Scientist: The target is an SMI1/KNR4 family protein from Campylobacterales, with this sequence: MRFMFVEHCEIKDILDLKLKQEVIDFLIKNNAGTPKNRELHINGRIYVFNNVLNFNPNSKYENVRDYIKNLKDILDNEIPFGRDGFGNIYLVDLDSCLVRFYEHESGNKIELLPFNSFVKLFRMDDDI

The starting design is this minibinder: MIFIKMFDDDSDFEPTFYIELPGGYVAMVSIELKEENGKYYIEANAALEKKRRILLEKDFIVEVDEDDSEEEILKKVAKKALKVGEELLKEVLQ

In silico complex, binder last:
């Protein structure tokens, strides 16, 4: 039996992905993590966010570079950074920082929110 | 440096780890340290996955001692998470 623990992500190891600083800051803090609030309400639909992908280049599981390779025919100036539990992928546009949701069964991309607005949805709404 | 501090009460995100199971299955485990009435415990979720699809999941609790090190906490969590992961796998394979 083997355990794989969350690994720190260093900025130097992701510079080649050409992410904007605001995206880098989020990813370093939350690499491979699972949000406490997994159900995001956007435009009258519930989107499940299971986990941030693992941006460490040597990670065995959830390695973002494996996702980039597997999605090369779909990505258009975008980096995958998260997924649900149903095969769908959260993408961020490298220039605009718009977040899109890729539905694998339909092939559709749904524009959600600017990245800074999107990540605020993970905030717990209570004060406890 | 921030993530060396494994449990951050102000974070919107929980740490995760993975347990390899037979047959290409993986249990993805997220954990959060809680305190109530001077006692510490871990709230955990194990999601049994194959090919990045969640098949089953289960919440569980791990009691920890106040003076446990981070390594001791992880060992306690891993032991129970393995048991939970194996139970979920048996359910899927039935």
């Amino acid at each position: 039996m083997r355990f794989m623990f969350v690994e720190h992500c260093e900025i130097k190891d992701i510079l080649d992905l050409k992410l904007k600083q605001e995206v880098i800051d989020f990813l370093i803090k939350n690499n491979a993590g699972t949000p406490k609030n997994r159900e995001l309400h956007i435009n009258g639909r519930i989107y499940v966010f299971n986990n941030v992908l693992n941006f460490n280049p040597n990670s065995k599981y959830e390695n973002v570079r494996d996702y980039i390779k597997n999605l090369k025919d779909i990505l258009d100036n975008e980096i995958p950074f998260g997924r649900d539990g149903f095969g769908n992928i959260y993408l961020v546009d490298l220039d605009s920082c718009l977040v899109r949701f890729y539905e694998h069964e339909s092939g559709n991309k749904i524009e959600l929110l600017p990245f800074n607005s999107f990540v605020k949805l993970f905030r717990m709404d209570d004060d406890i | 440096m921030i993530f060396i501090k494994m449990f951050d009460d102000d974070s919107d995100f929980e740490p995760t780890f993975y347990i390899e199971l037979p047959g290409g299955y993986v249990a993805m485990v997220s954990i959060e340290l809680k305190e109530e009435n001077g006692k510490y415990y871990i709230e955990a979720n194990a999601a049994l996955e194959k090919k990045r699809r969640i098949l089953l999941e289960k919440d569980f609790i791990v009691e920890v001692d106040e003076d446990d090190s981070e390594e001791e906490i992880l060992k306690k969590v891993a032991k129970k998470a393995l048991k939970v992961g194996e139970e979920l796998l048996k359910e899927v394979l039935q």

Colleague: All the structures and binding effects discussed here are predicted, not measured.

Scientist: What happens with D9S/F17L, in a loop and the first strand of the binder?

Colleague: Predicted affinity is about the same, so the starting design remains the parent. Serine, like aspartate, only grazes target K36. Leucine rests against target F3 and F5 as phenylalanine does, suggesting that this hydrophobic patch does not require an aromatic partner.

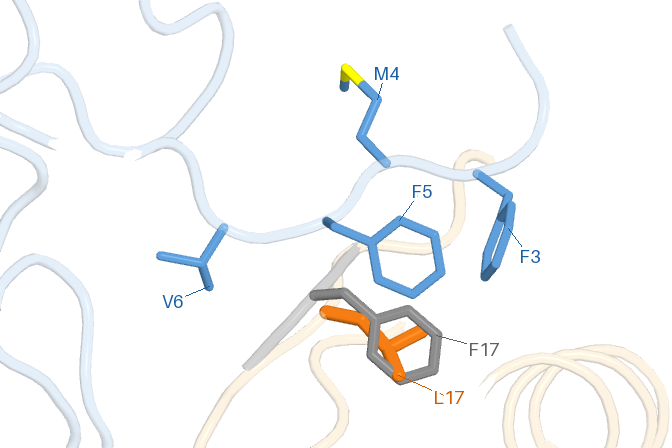
F17L near target F3 and F5, with the old side chain gray, the new one orange and target residues blue. Each close-up shows one of several predicted models, with close polar atoms joined by dashes; only those that persist from model to model count as bonds in the text.

Scientist: And T16M, on that same strand?

Colleague: Predicted affinity hardly moves. Methionine trades threonine's hydrogen bond to the backbone of target A32 for packing against target T34 and N51. Binder S30 and M28 lose their contacts with those same residues, so the new packing may merely replace the old. The salt bridge from binder E57 to target R38 also disappears.

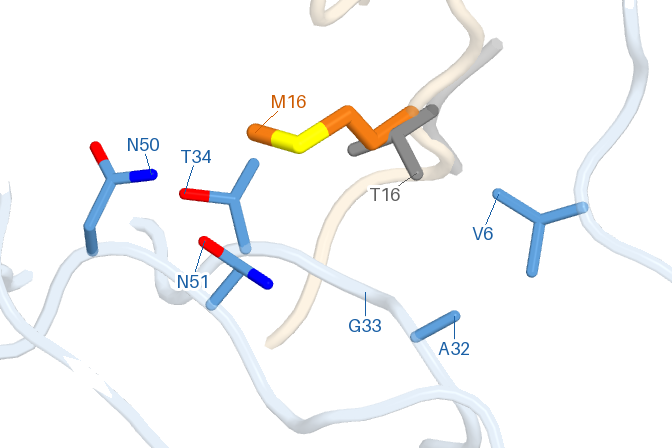
T16M beside target A32, T34 and N51.

Scientist: What does I4Y do, near the binder's N-terminus?

Colleague: It leaves predicted affinity essentially unchanged. Neither side chain at this loop position makes a lasting contact with the target. Binder T16 gains a hydrogen bond to the backbone of target T34, without evident benefit.

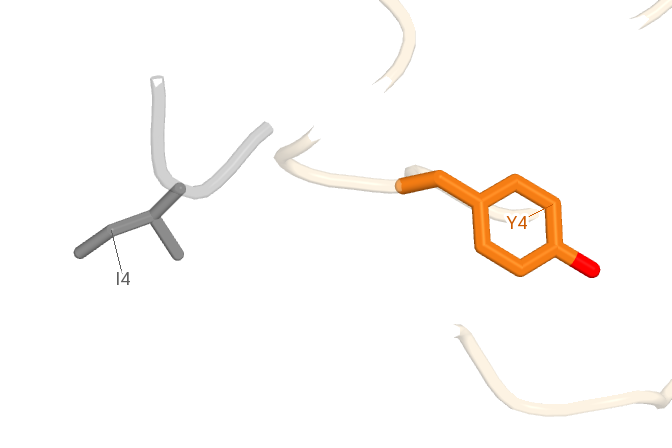
I4Y, with the old binder overlaid on the new pose and no target residue close enough to draw.

Scientist: How about two loop substitutions, F13Y/R52M?

Colleague: Predicted affinity is far lower, and the variant cannot be placed reliably on the target. In the parent, F13 nestles among target F26, N30, G33, T34, P35, V52 and F122, while binder R52 lies against target Y67 and makes a backbone hydrogen bond to target R83. Tyrosine's hydroxyl may be hard to bury in that largely nonpolar pocket, but the effects of the two substitutions cannot be separated.

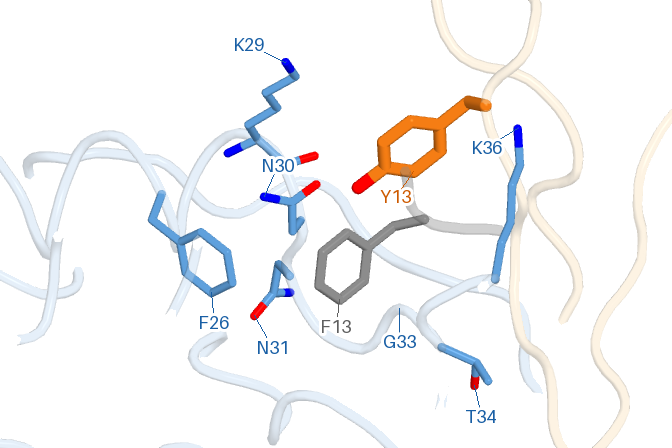
F13Y, with the variant overlaid on the parent's pose, near target F26, N30, G33 and T34.

Scientist: What about E49W, on the third strand?

Colleague: Predicted affinity decreases. Glutamate forms a salt bridge with target R83, although it also sits near the negative charge of target E62. Tryptophan packs against both but cannot replace the charge pairing, which may explain the drop. Binder E20, R53 and L82 also lose packing against target R2, G87 and M1, respectively.

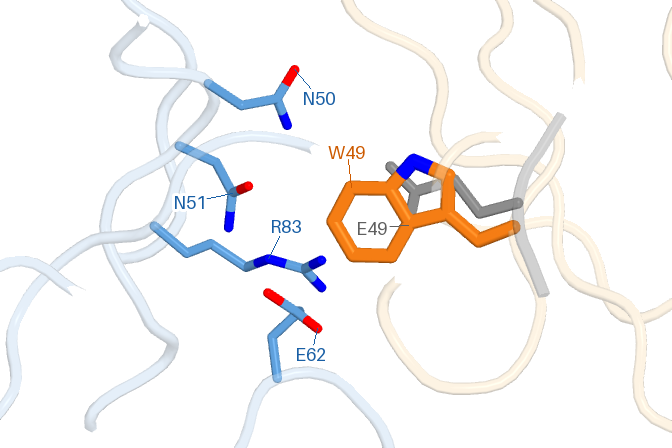
E49W beside target E62 and R83.

Scientist: Does D9N, which removes a loop charge, matter?

Colleague: There is no real change in predicted affinity. Asparagine brushes target K36 as lightly as aspartate does, so the charge seems to contribute little here.

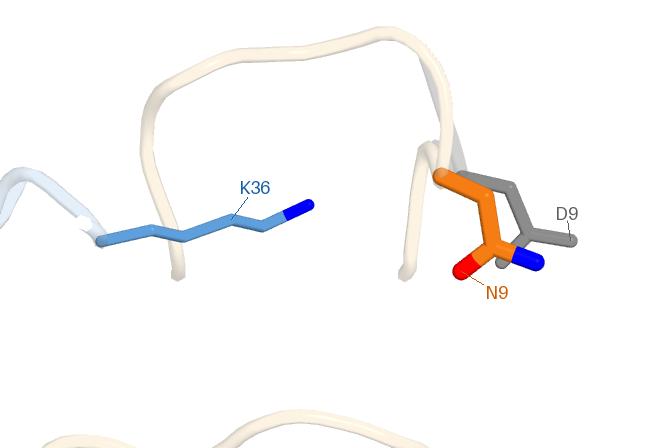
D9N near target K36.

Scientist: What comes of R53S/I54Q, on the fourth strand?

Colleague: Predicted affinity is lower. Arginine's long side chain lies against target F86 and G87, whereas serine scarcely reaches that loop. Glutamine keeps the backbone hydrogen bond with target G85 but loses isoleucine's packing there. Reduced coverage of the loop is a plausible cause, though binder T16 also loses its bond to target A32, and binder E20 its packing against target R2.

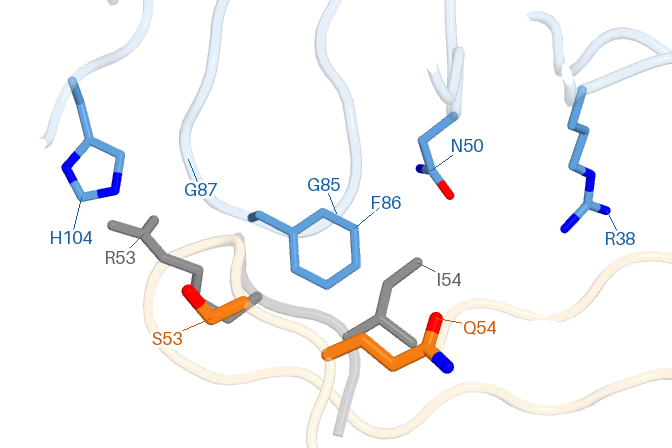
R53S/I54Q alongside target G85, F86 and G87.

Scientist: And A78Y, in the binder's helix?

Colleague: Predicted affinity stays level. Alanine contacts target F3, and the larger tyrosine reaches target M1 too. However, binder L82 loses its own contact with M1, and the same T16 bond and E20 packing disappear again, so gains and losses may cancel.

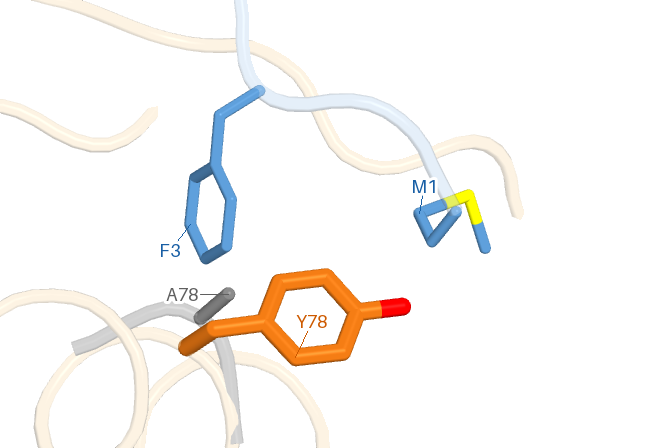
A78Y next to target M1 and F3.

Scientist: How does V26L fare, on the second strand?

Colleague: It roughly matches the parent in predicted affinity. Both aliphatic side chains rest against target Y61, and the extra carbon apparently adds little. Binder T16 loses its bond to target A32 without an obvious cost.

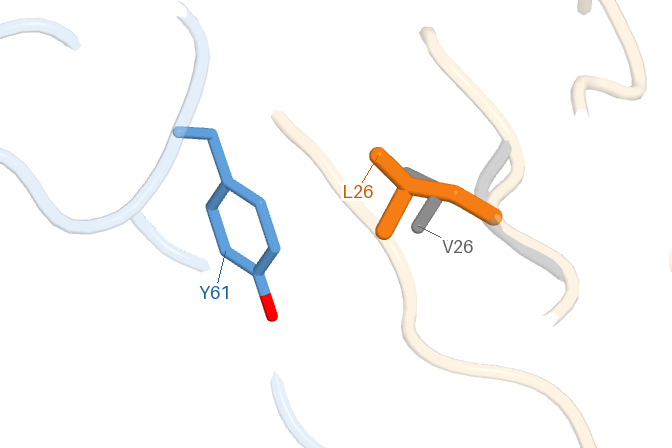
V26L beside target Y61.

Scientist: What about A47Q, on the third strand?

Colleague: Predicted affinity increases, and this variant replaces the starting design as the parent. Alanine has no consistent target contact, whereas glutamine reaches far enough to hydrogen-bond with target N50. The likely benefit is that its amide adds a polar interaction without displacing an existing one.

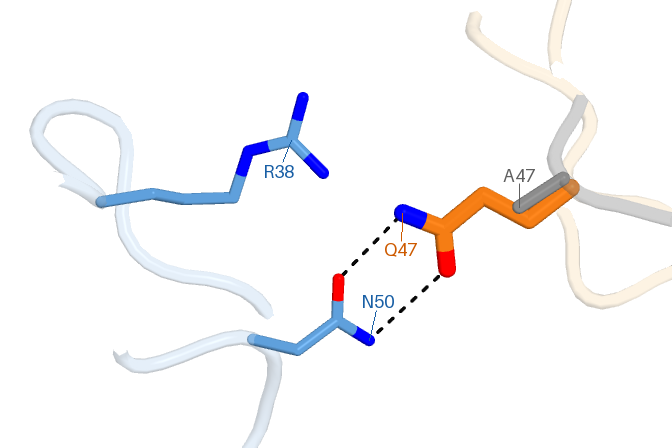
A47Q near target R38 and N50.

Scientist: On that parent, what does T16K/Q47H do?

Colleague: Predicted affinity decreases. Histidine still hydrogen-bonds to target N50. Lysine gives up threonine's contacts in this parent, with target V6 and A32, to bond with target T34 and pack against T34 and N51. Binder M28 loses target N51, and binder E57 loses its salt bridge. Those last two losses also accompany the neutral T16M, so they seem insufficient as an explanation, and either substitution could be responsible.

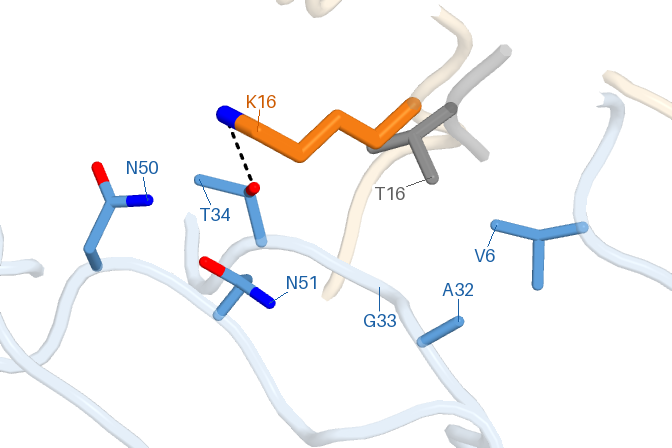
T16K among target V6, A32, T34 and N51.

Scientist: And E49T, back on the third strand?

Colleague: This variant's predicted affinity is lower. Threonine loses the salt bridge to target R83 and makes no stable contact in its place. Since both a small polar residue and a large aromatic one fall short of glutamate, the attraction to R83 probably outweighs any repulsion from target E62.

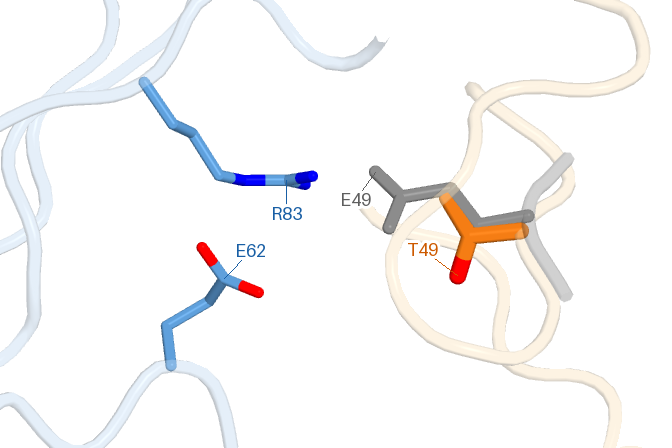
E49T near target E62 and R83.

Scientist: What is the effect of Y18V, on the first strand?

Colleague: Predicted affinity is little changed. The backbone hydrogen bond with target M4 persists, while side-chain packing shifts from target Y61 and E62 to M4 and Y61. Binder L74 loses contact with target F5. Valine suits a strand, and it seems able to support this pairing without a ring.

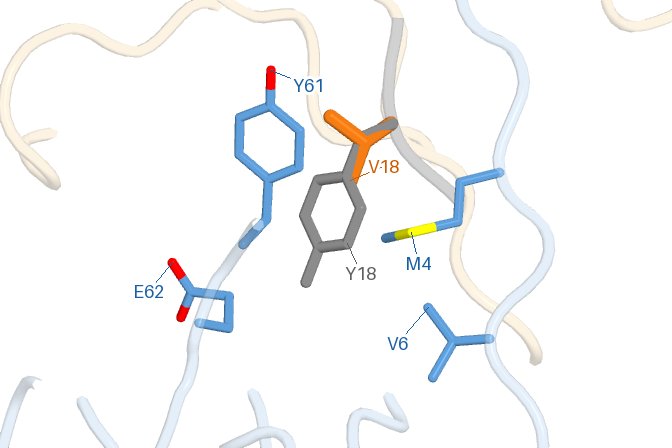
Y18V beside target M4, Y61 and E62.

Scientist: How about D12E/R52S, both in loops?

Colleague: Predicted affinity holds steady. Glutamate preserves aspartate's backbone bond with target K36 and its packing against target F122 and R123. Serine keeps the backbone bond to target R83 but loses the contact with target Y67. The arginine side chain therefore looks dispensable, which points toward F13Y as the trouble in F13Y/R52M without proving it.

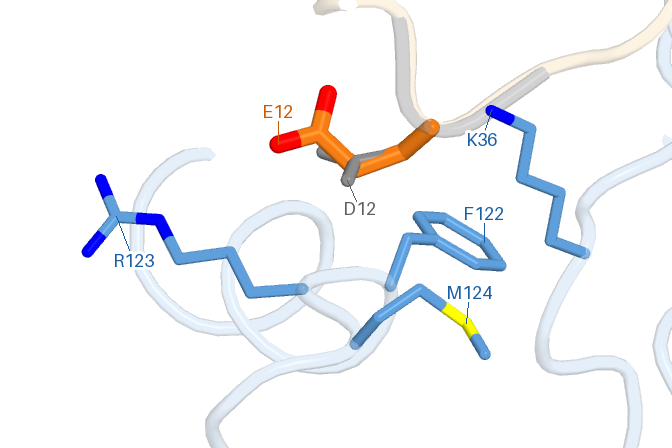
D12E near target K36, F122 and R123.

Scientist: What happens with F13V/R53T?

Colleague: Predicted affinity is lower than the parent's. Valine stays at the pocket but no longer reaches target F26 or V52. Its loop appears to shift: binder S11 and D12 lose their backbone bonds to target K36, binder D12 and V13 bond to target N30, and D12 gains a salt bridge with target R123. Meanwhile, threonine gives up the packing against target F86 and G87 and only skims G85. Both sites could contribute.

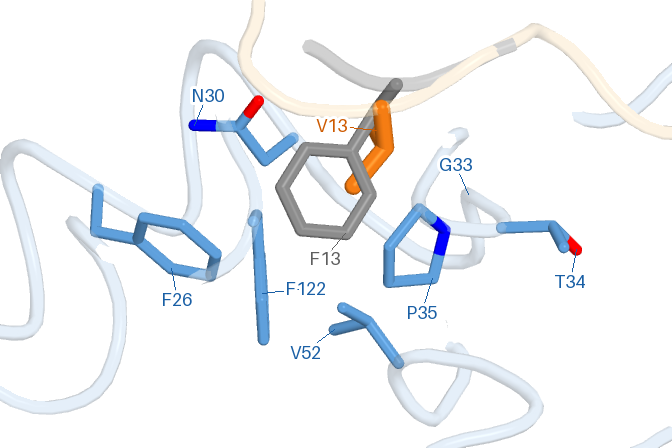
F13V among target F26, N30, P35, V52 and F122.

Scientist: And E14G, in the loop before the first strand?

Colleague: Predicted affinity is about the same. Glycine loses the packing against target K36 but retains the backbone hydrogen bond with target T34. The glutamate side chain apparently offers little net benefit.

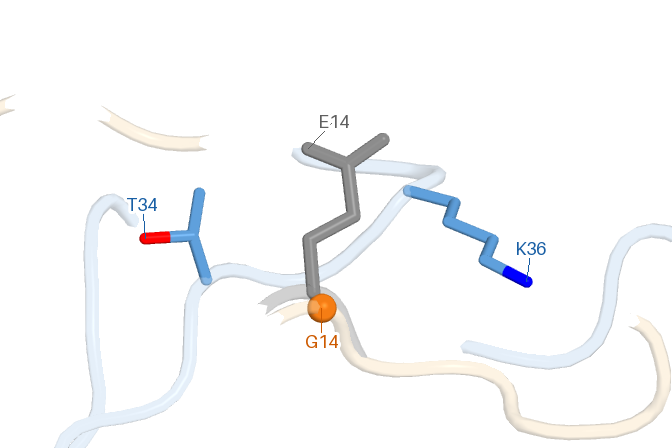
E14G beside target T34 and K36.

Scientist: What does a larger ring do, in Y18W?

Colleague: It makes no appreciable difference to predicted affinity. Tryptophan keeps the backbone bond with target M4 and the packing against target Y61 and E62, and also reaches target V6. With valine tolerated too, size does not seem decisive here.

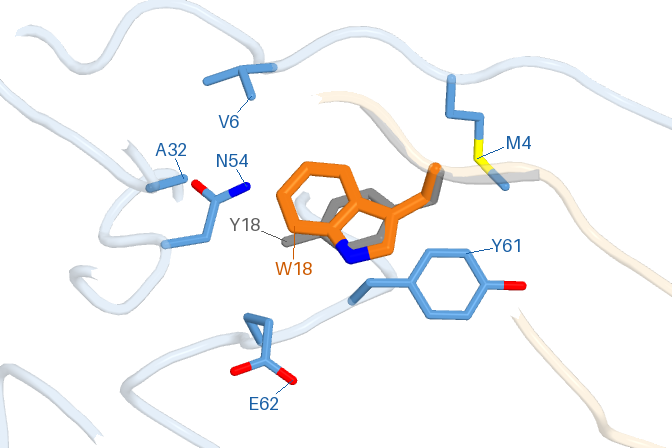
Y18W near target M4, V6, Y61 and E62.

Scientist: What about R53G on its own?

Colleague: Predicted affinity decreases. Glycine has no side chain to lay against target F86 and G87, leaving only a glancing contact with G85. This isolates position 53 and suggests that losing arginine contributes to the drops with the serine and threonine pairs as well. Lost packing is common to all three, although glycine may also loosen the strand.

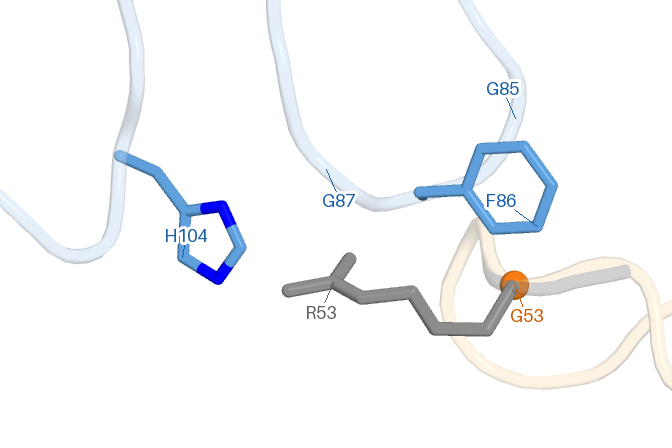
R53G alongside target G85, F86 and G87.

Scientist: And E14K/F17M, still on the A47Q parent?

Colleague: Predicted affinity is far higher, and this variant becomes the parent. Lysine keeps glutamate's backbone bond with target T34 and its packing against target K36. Methionine contacts target F3 but no longer F5, and binder I54 gains packing against target N50. These modest changes do not readily explain so large a gain, and neither substitution can be credited alone.

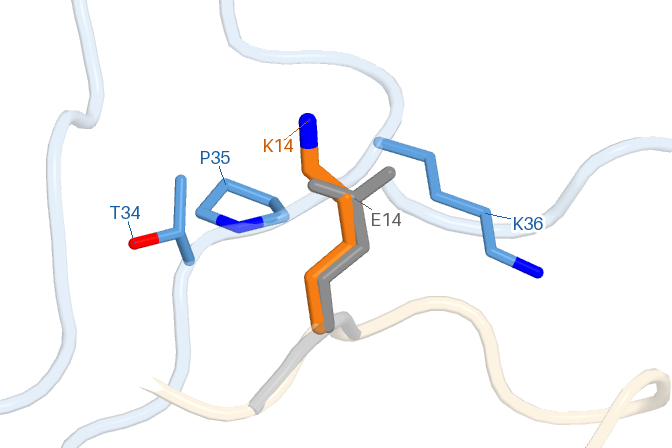
E14K near target T34, P35 and K36.

Scientist: Which design is best overall?

Colleague: It is E14K/F17M/A47Q, with predicted affinity far higher than the starting design's and a confidently modelled interface. Its sequence is: MIFIKMFDDDSDFKPTMYIELPGGYVAMVSIELKEENGKYYIEANAQLEKKRRILLEKDFIVEVDEDDSEEEILKKVAKKALKVGEELLKEVLQ

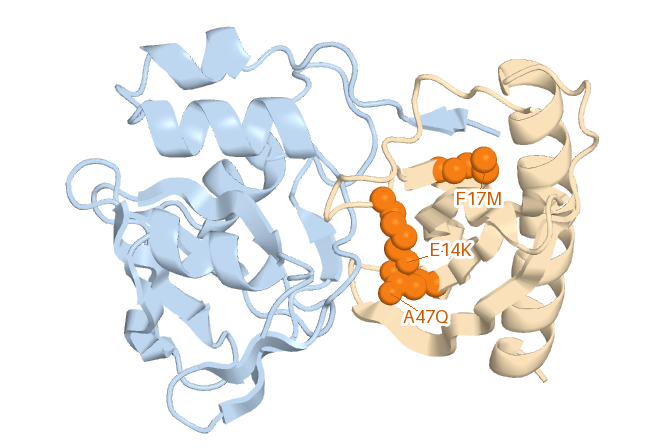
The whole final complex, with the target pale blue, the binder pale orange and the E14K/F17M/A47Q side chains as orange spheres.

Scientist: So what does this target want from a binder?

Colleague: The clearest preferences in the predictions are glutamine at binder position 47 to hydrogen-bond with target N50, glutamate at 49 to pair with target R83, and arginine at 53 to lie against target F86 and G87. They also favor phenylalanine at 13 in the pocket lined by target F26, V52 and F122, though that evidence comes from paired substitutions. Lysine at 14 and methionine at 17 are favored as a pair.

Binder positions 12, 14 and 54 make backbone hydrogen bonds with target K36, T34 and G85, respectively, and these can survive a change of side chain. Positions 18, 26 and 78 accept the other hydrophobic residues tried, but extra bulk there brings no predicted gain, nor do the substitutions at peripheral positions 4 and 9. The predictions argue against removing the charge at 49, shortening the side chain at 53 and, more tentatively, shrinking the side chain at 13 or adding a hydroxyl to it.